# Tuning a nanobody against a (2Fe-2S) ferredoxin domain

Our target is a (2Fe-2S) ferredoxin domain-containing protein from Sphingomonadaceae.

Target sequence: MAPQLKRVPSAWTGAVLVCGKCSKKLDGGFGKKGRAPLARMLRKIMGLKKGRKATLGVVETRCLGLCPRDAVAMIDGRAPGTWLVVPRGADVVELAARLEQERSGGAGPVDAS

Starting nanobody, numbered sequentially along the chain: QVQLQESGGGLVQAGGSLRLSCAASGTTSDYYFAGWYRQAPGKERELVAGIFRTGATYYADSVKGRFTISRDNAKNTVYLQMNSLKPEDTAVYYCAVGSGGSRGPHSGGEYWGQGTQVTVSS

Co-folded model of the target and the binder:
């Protein structure tokens, strides 16, 4: 017998998980001066609202178990079968665009299949 | 419901220019991302240019310096200016936008136009 679950609406279309431990180790690493954490830069570039009203959830997680050198591990929850290793100083606009491209590569104009 | 209508495609000689338009109806809200994708026969669809709500833009390497994406929020329209066109740019071009759940918790997502053909002859 499944329990009754309270449901809370959100505007999220997906979740992006950013390793918090990696972010702490870099102590920033992104943005013009290299001082911004990856999750913060993603939210800024994409203009994401706070909380449930964001169109995409960007979440800093505990250690994901992939501990890359001088980089941040992240997962696009819309395509979780391939994890991403984002090196210090990567162009975050390009990263955000690649996430949209990978999401859309599996989606497209509505089709019966 | 959001509906997207692309226009501006057609046949053009190499070196020429085209301007694609993508008009959105059914909402006046800003989308967090709008993008132009293209798909040539036998190839996977690729993101050519994108623009985020913040104005940040992205271009695929194959089109940098030749294509410019822009948006007019008053007209709820996204444009792709394509200059110095090459035969390799021949494809169906699609507009897509990403938005949140505007009609309830499960209505958010990606919306696509039907596509406009761009053919660049040598």

Every structure and binding outcome here is a computed prediction, with no measurement behind it.

## Step 1: Gly108→Ile

We begin in the binder's CDR3 with Gly108→Ile. The glycine just grazes the target's Thr13.

In this binder, the mutation is predicted to reduce binding. The model cannot place the variant with confidence, so we have no new contacts to inspect. A branched side chain may restrict a loop that needs glycine's flexibility. The starting design remains the running best.

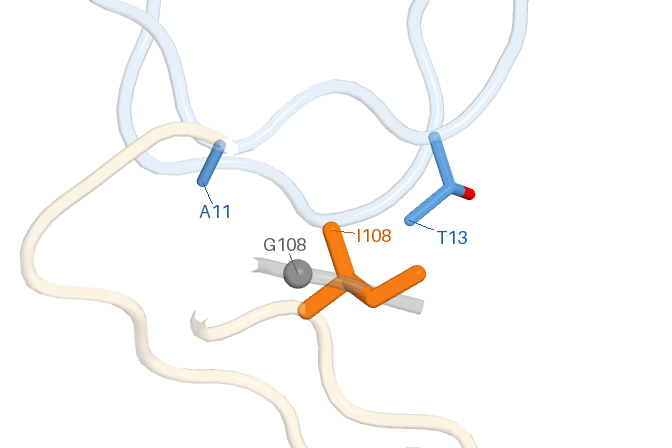
Gly108→Ile near target Ala11 and Thr13, with the old side chain in gray, the new one in orange and target residues in blue. Only one of the repeated predictions is pictured each time, with dashes for its possible hydrogen bonds; the text follows the consensus of the predictions, so the two can differ.

## Step 2: Phe52→Ile

Now to CDR2, for Phe52→Ile. The ring rests against the target's Ile45, Met46, Ala96, Ala97 and Glu100, spanning two helices.

By the model's reckoning, this variant is a far weaker binder than the running best, and no reliable pose emerges. Isoleucine is hydrophobic too, but it probably cannot cover this patch as a broad, flat ring does. We keep Phe52.

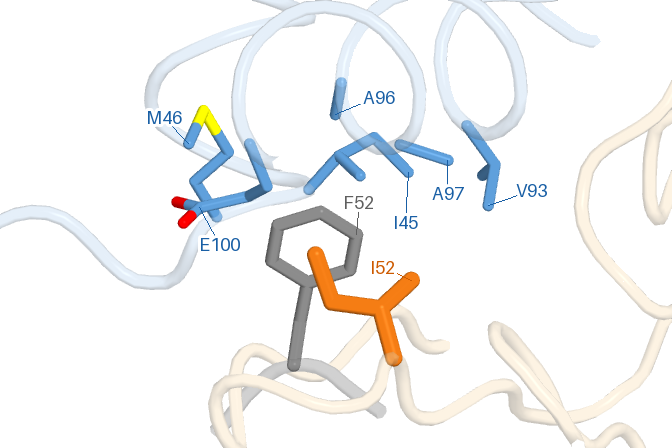
Phe52→Ile with target Ile45, Met46, Ala96, Ala97 and Glu100.

## Step 3: Phe33→Trp

In CDR1, we try Phe33→Trp. The phenylalanine lies against the target's Glu100.

As long as this mutation is included, the binder is expected to fall far short of the running best. Its placement is uncertain, though a reasonable guess is that the larger ring does not fit beside Glu100. Phe33 stays.

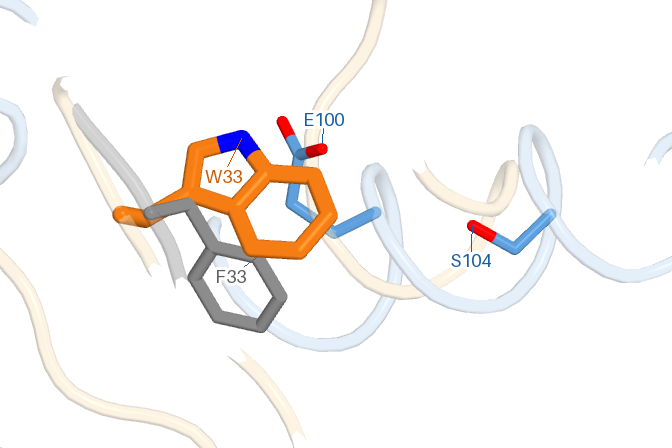
Phe33→Trp with target Glu100 and Ser104.

## Step 4: Thr54→Phe

Next is Thr54→Phe in CDR2. The threonine sits against the target's Ile45 and hydrogen-bonds to its backbone.

Thr54→Phe is a large predicted loss for binding, with no trustworthy pose. Phenylalanine has no hydroxyl to offer that backbone, and its bulk may crowd the end of the helix. We leave it behind.

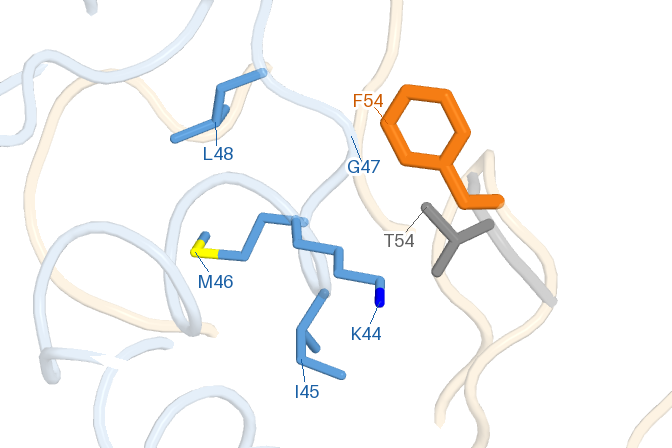
Thr54→Phe with target residues Lys44 through Leu48.

## Step 5: Gly109→Tyr

Back in CDR3, consider Gly109→Tyr. This glycine brushes the target's Thr13 and Arg103.

The prediction for Gly109→Tyr, in short: a neutral change. The tyrosine only skims Arg103, while the binder's Glu110 stops resting on target Ser104. There seems to be room for a ring but little for it to grip, and we do not adopt it.

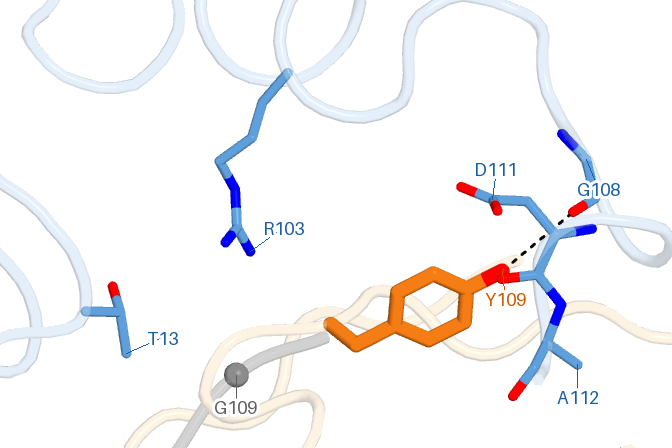
Gly109→Tyr with target Thr13, Arg103 and Asp111.

## Step 6: Gly109→Ala

At the same position, Gly109→Ala adds just a methyl group where the glycine lightly meets target Thr13 and Arg103.

In this binder, the mutation does not appreciably alter predicted binding. Alanine makes only glancing contact with target Ala107. With both small and large side chains tolerated, this position probably contributes little. Gly109 stays.

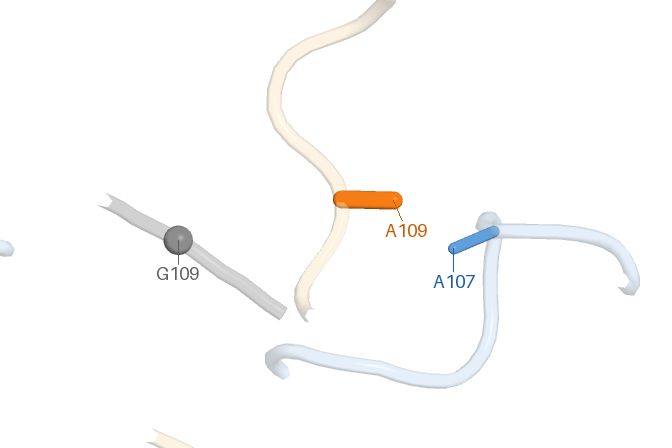
Gly109→Ala with target Ala107.

## Step 7: Tyr58→Phe

Tyr58→Phe removes a hydroxyl from CDR2. The tyrosine leans on the target's helix at Glu94 and Ala97.

The model rates this variant about as good a binder as the running best. Phenylalanine keeps the same contacts, which suggests that the ring does the work. With nothing gained, we retain the tyrosine.

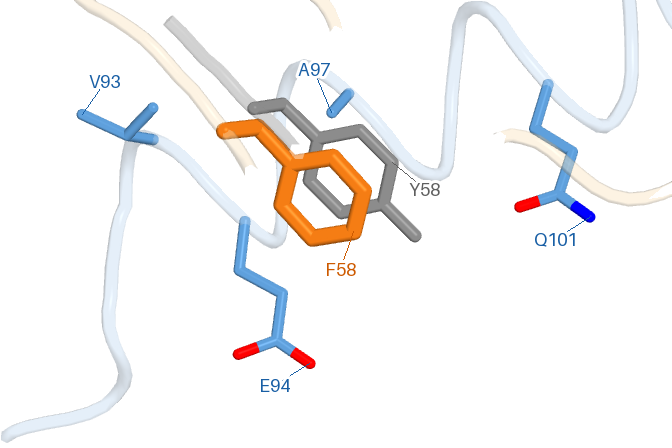
Tyr58→Phe with target Val93, Glu94, Ala97 and Gln101.

## Step 8: Gly100→Arg

Now take Gly100→Arg in the binder's CDR3. The glycine is in faint contact with target Ala11, Thr13 and Thr55.

With this arginine included, the binder is predicted to underperform the running best by a wide margin. The model finds no convincing pose. The long, charged side chain may lack room, or be repelled by target lysines such as Lys49 and Lys53. We keep the glycine.

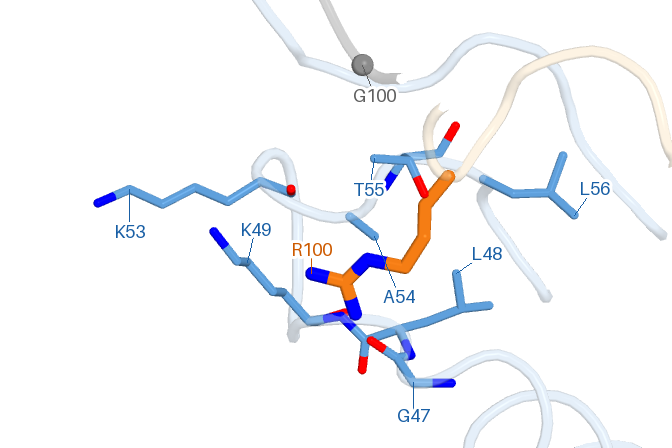
Gly100→Arg with target Lys49, Lys53, Ala54 and Thr55.

## Step 9: Glu110→Arg

Glu110→Arg reverses a charge in CDR3. The glutamate rests on target Ser104 and sits close to another negative charge, the target's Glu100.

Glu110→Arg is a predicted gain for binding. The arginine forms a salt bridge with Glu100 and hydrogen-bonds to its backbone. In the binder's framework, Tyr37 also bonds to that backbone, and the backbone of Leu47 bonds to target Gln101.

There are costs: Arg110 lies near the target's positive Arg103, and binder Tyr32, Arg45 and Tyr94 lose contacts with target Arg103, Ala107 and Pro109, respectively. Turning repulsion into attraction apparently outweighs them. This is our new running best.

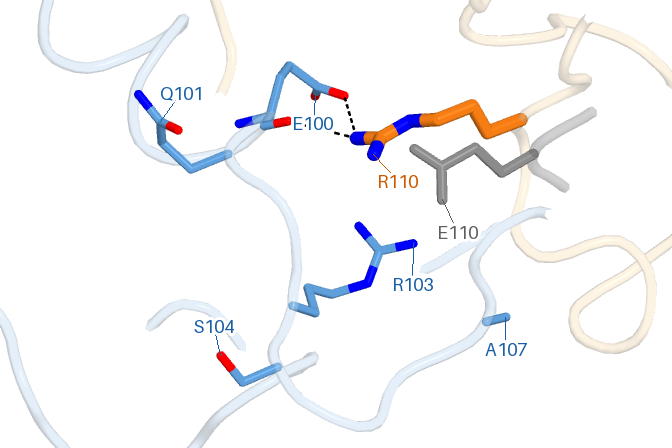
Glu110→Arg with target Glu100, Gln101, Arg103 and Ser104.

## Step 10: Phe33→Ser

With Arg110 in place, we return to CDR1 for Phe33→Ser. The ring being replaced lies against target Glu100.

Our summary for Phe33→Ser: a major predicted setback, with no dependable pose. Serine is much smaller and may leave a gap. Since tryptophan also fared poorly, the site seems to call for a close match in size. Phe33 remains.

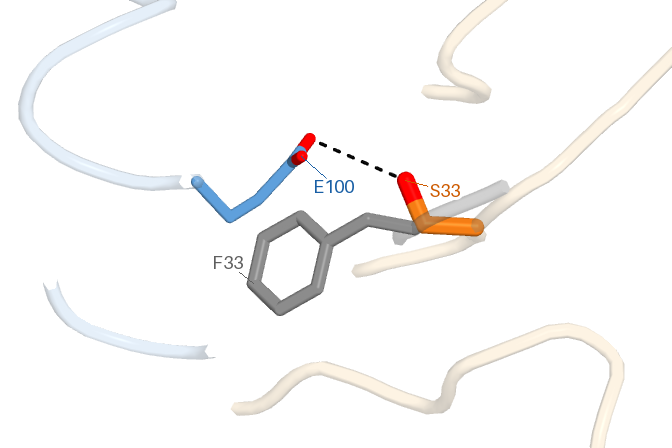
Phe33→Ser with target Glu100.

## Step 11: Thr54→Ser

Thr54→Ser trims a methyl group from CDR2. The threonine touches target Ile45 and hydrogen-bonds to its backbone.

In this binder, the mutation boosts predicted binding. Serine preserves both interactions. Next door, the binder's Arg53 settles against target Gly47, although it also nears the like-charged Lys49, and framework Trp112 gains contact with target Ser104. Perhaps the smaller residue lets the loop seat more closely, which would fit phenylalanine's poor showing here. We carry Ser54 forward.

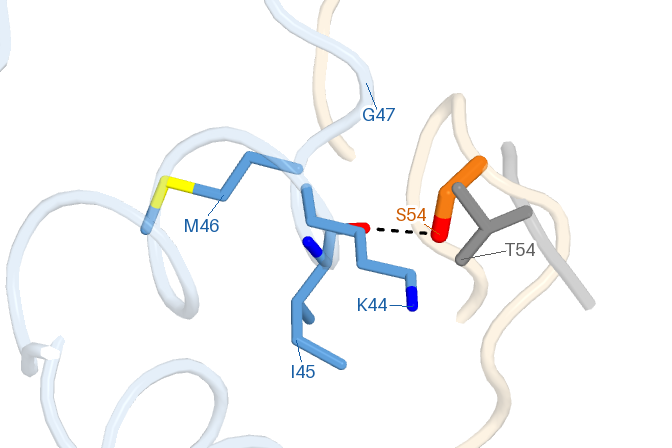
Thr54→Ser with target Lys44, Ile45, Met46 and Gly47.

## Step 12: Gly98→Arg

Next comes Gly98→Arg, near the start of CDR3. This glycine has no consistent contact with the target.

By the model's reckoning, the variant is a stronger binder than the running best. The pose shifts, and Arg98 lies against target Glu100 and forms a salt bridge with it, despite the nearby positive charge of target Arg78. The binder's Arg53 gains a hydrogen bond to target Thr55 and is no longer close to Lys49, while Arg110 is clear of target Arg103.

The added salt bridge is the likeliest explanation, though the eased repulsions may help. Arg98 joins the running best.

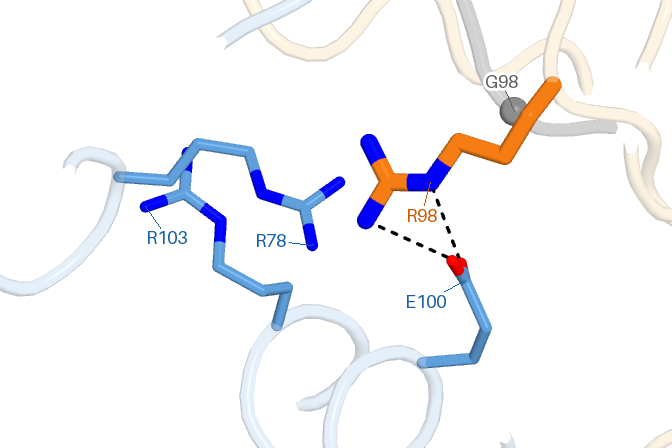
Gly98→Arg with target Arg78, Glu100 and Arg103.

## Step 13: Phe33→Asn

Phe33→Asn puts a polar amide in CDR1, where the ring meets target Glu100.

As long as it carries this mutation, the binder is expected to underperform the running best. Asparagine touches Glu100 and even hydrogen-bonds to it, but the pose moves. Binder Phe52 and Arg53 pick up contacts with target Glu100 and Lys49, the latter a meeting of like charges, while binder Tyr32 loses target Met46, Leu48 and Leu56.

A new hydrogen bond, it seems, cannot replace a well-fitted ring that may also position its neighbors. We keep Phe33.

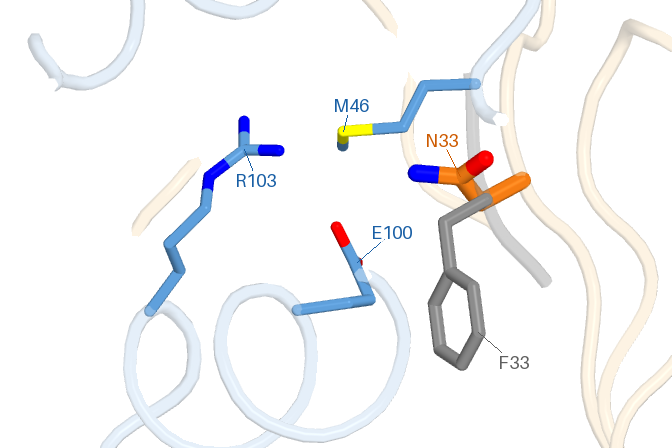
Phe33→Asn with target Met46, Glu100 and Arg103.

## Step 14: Tyr32→Glu

One position over is Tyr32→Glu. In the running best, this CDR1 tyrosine contacts target Met46, Leu48, Thr55, Leu56 and Glu100, with hydrogen bonds to Arg78 and Glu100.

Tyr32→Glu is a computed gain for binding. In a shifted pose, the glutamate lies along target Leu48, Ala54 and Thr55, hydrogen-bonding to the backbones of Lys49 and Thr55 and to the Thr55 side chain. Binder Asp30 and Arg53 now rest on Lys49, and Phe52 on target Glu100. The binder's Arg53 gives up its bond to Thr55, and Arg98 draws away from target Arg78 and lies less snugly on Glu100.

A carboxylate accepts hydrogen bonds well from backbone amides and hydroxyls, so it plausibly suits this lysine-rich loop better than the ring does. We adopt Glu32.

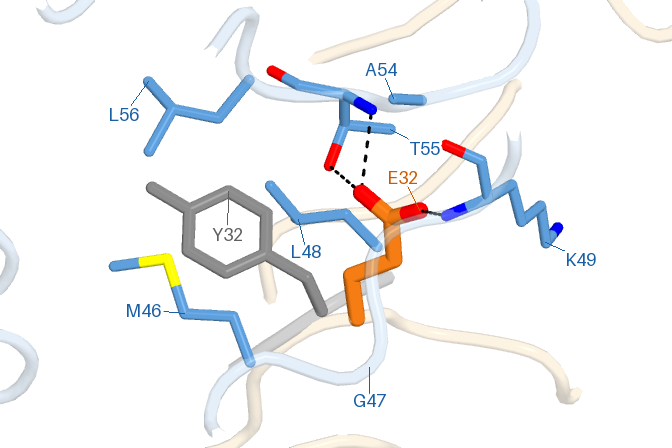
Tyr32→Glu with target Leu48, Lys49, Ala54 and Thr55.

## Step 15: Ser54→Asp

Ser54→Asp brings a negative charge into CDR2. The serine rests on target Ile45 and hydrogen-bonds to its backbone.

The modelled verdict on Ser54→Asp: a severe setback. The pose shifts, and aspartate makes no lasting contact with the target. Binder Asp30 loses its contact and salt bridge with target Lys49, and Glu32 leaves target Leu48. The hydroxyl of serine or threonine probably donates to a backbone carbonyl here, which a charged aspartate cannot do. Ser54 stays.

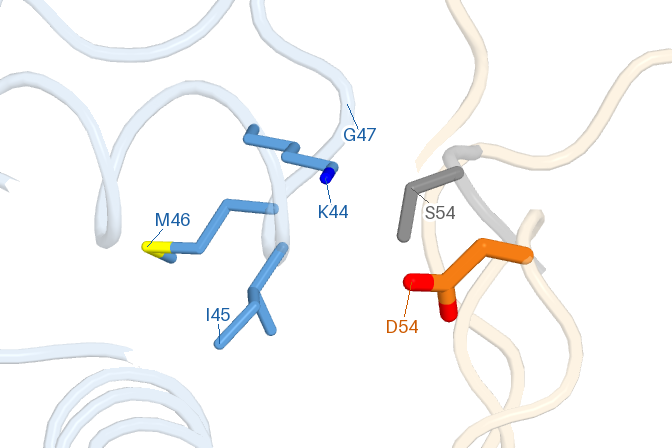
Ser54→Asp with target Lys44, Ile45, Met46 and Gly47.

## Step 16: Gly108→Lys

In CDR3, we try Gly108→Lys. The glycine now skims target Ala11, Thr13 and Thr55.

In this binder, the mutation sharply reduces predicted binding. Lysine only grazes Thr13, while in CDR1, Asp30 and Glu32 lose contacts with target Leu48 and Lys49. The local contacts do not explain so large a drop, but since isoleucine also hurt, the loop may need glycine's small size or flexibility. We keep Gly108.

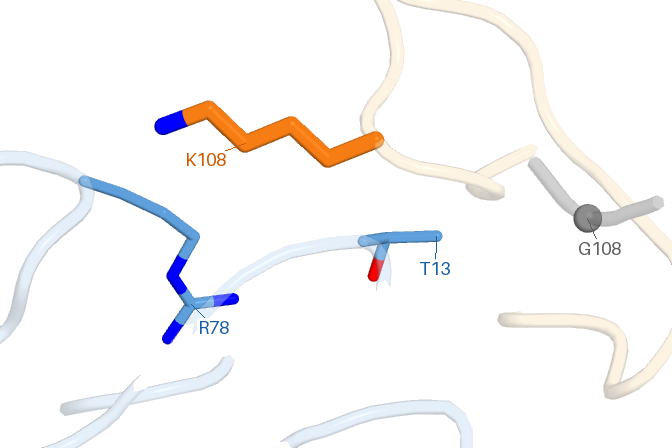
Gly108→Lys with target Thr13 and Arg78.

## What this target wants

The best design overall combines Tyr32→Glu, Thr54→Ser, Gly98→Arg and Glu110→Arg. It is predicted to bind far better than the start, and the model is confident of its interface.

Final sequence: QVQLQESGGGLVQAGGSLRLSCAASGTTSDYEFAGWYRQAPGKERELVAGIFRSGATYYADSVKGRFTISRDNAKNTVYLQMNSLKPEDTAVYYCAVRSGGSRGPHSGGRYWGQGTQVTVSS

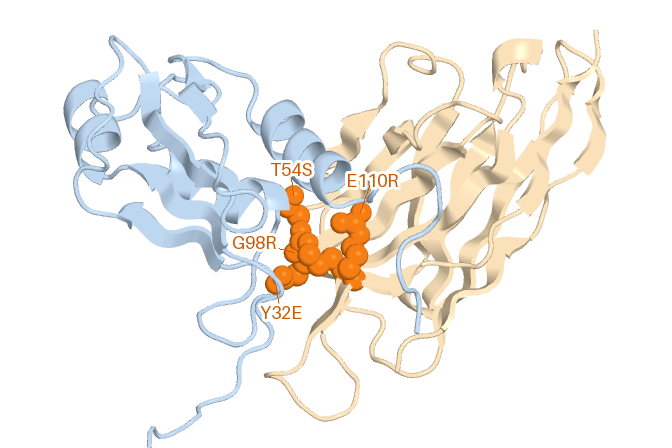
The final complex, with the target in pale blue, the binder in pale orange and the side chains that differ from the start as orange spheres.

So what do the predictions favor? Around the target's Glu100, they favor positive charge, supplied by binder Arg98 and Arg110, with Phe33 fitted alongside. Along the target loop from Leu48 to Thr55, they favor acidic partners: binder Glu32 for hydrogen bonds and Asp30 for a salt bridge to Lys49.

On the target's helices, they favor aromatic rings: binder Phe52 across Ile45, Met46 and Ala96, and either tyrosine or phenylalanine at position 58 against Glu94 and Ala97. The backbone of target Ile45 is best served by a small hydroxyl at binder position 54, preferably serine. Binder Tyr37, Arg45, Leu47, Arg53, Lys64, His106 and Trp112 also meet the target, but their importance is untested.

The predictions argue against replacing the binder's Phe33 or Phe52, putting bulk or negative charge at position 54, or leaving an acid at 110. They also favor keeping binder Gly100 and Gly108, whereas position 109 is forgiving. Arginine appears to pay off where it can reach the target's Glu100, and extra positive charge at those two glycines is best avoided.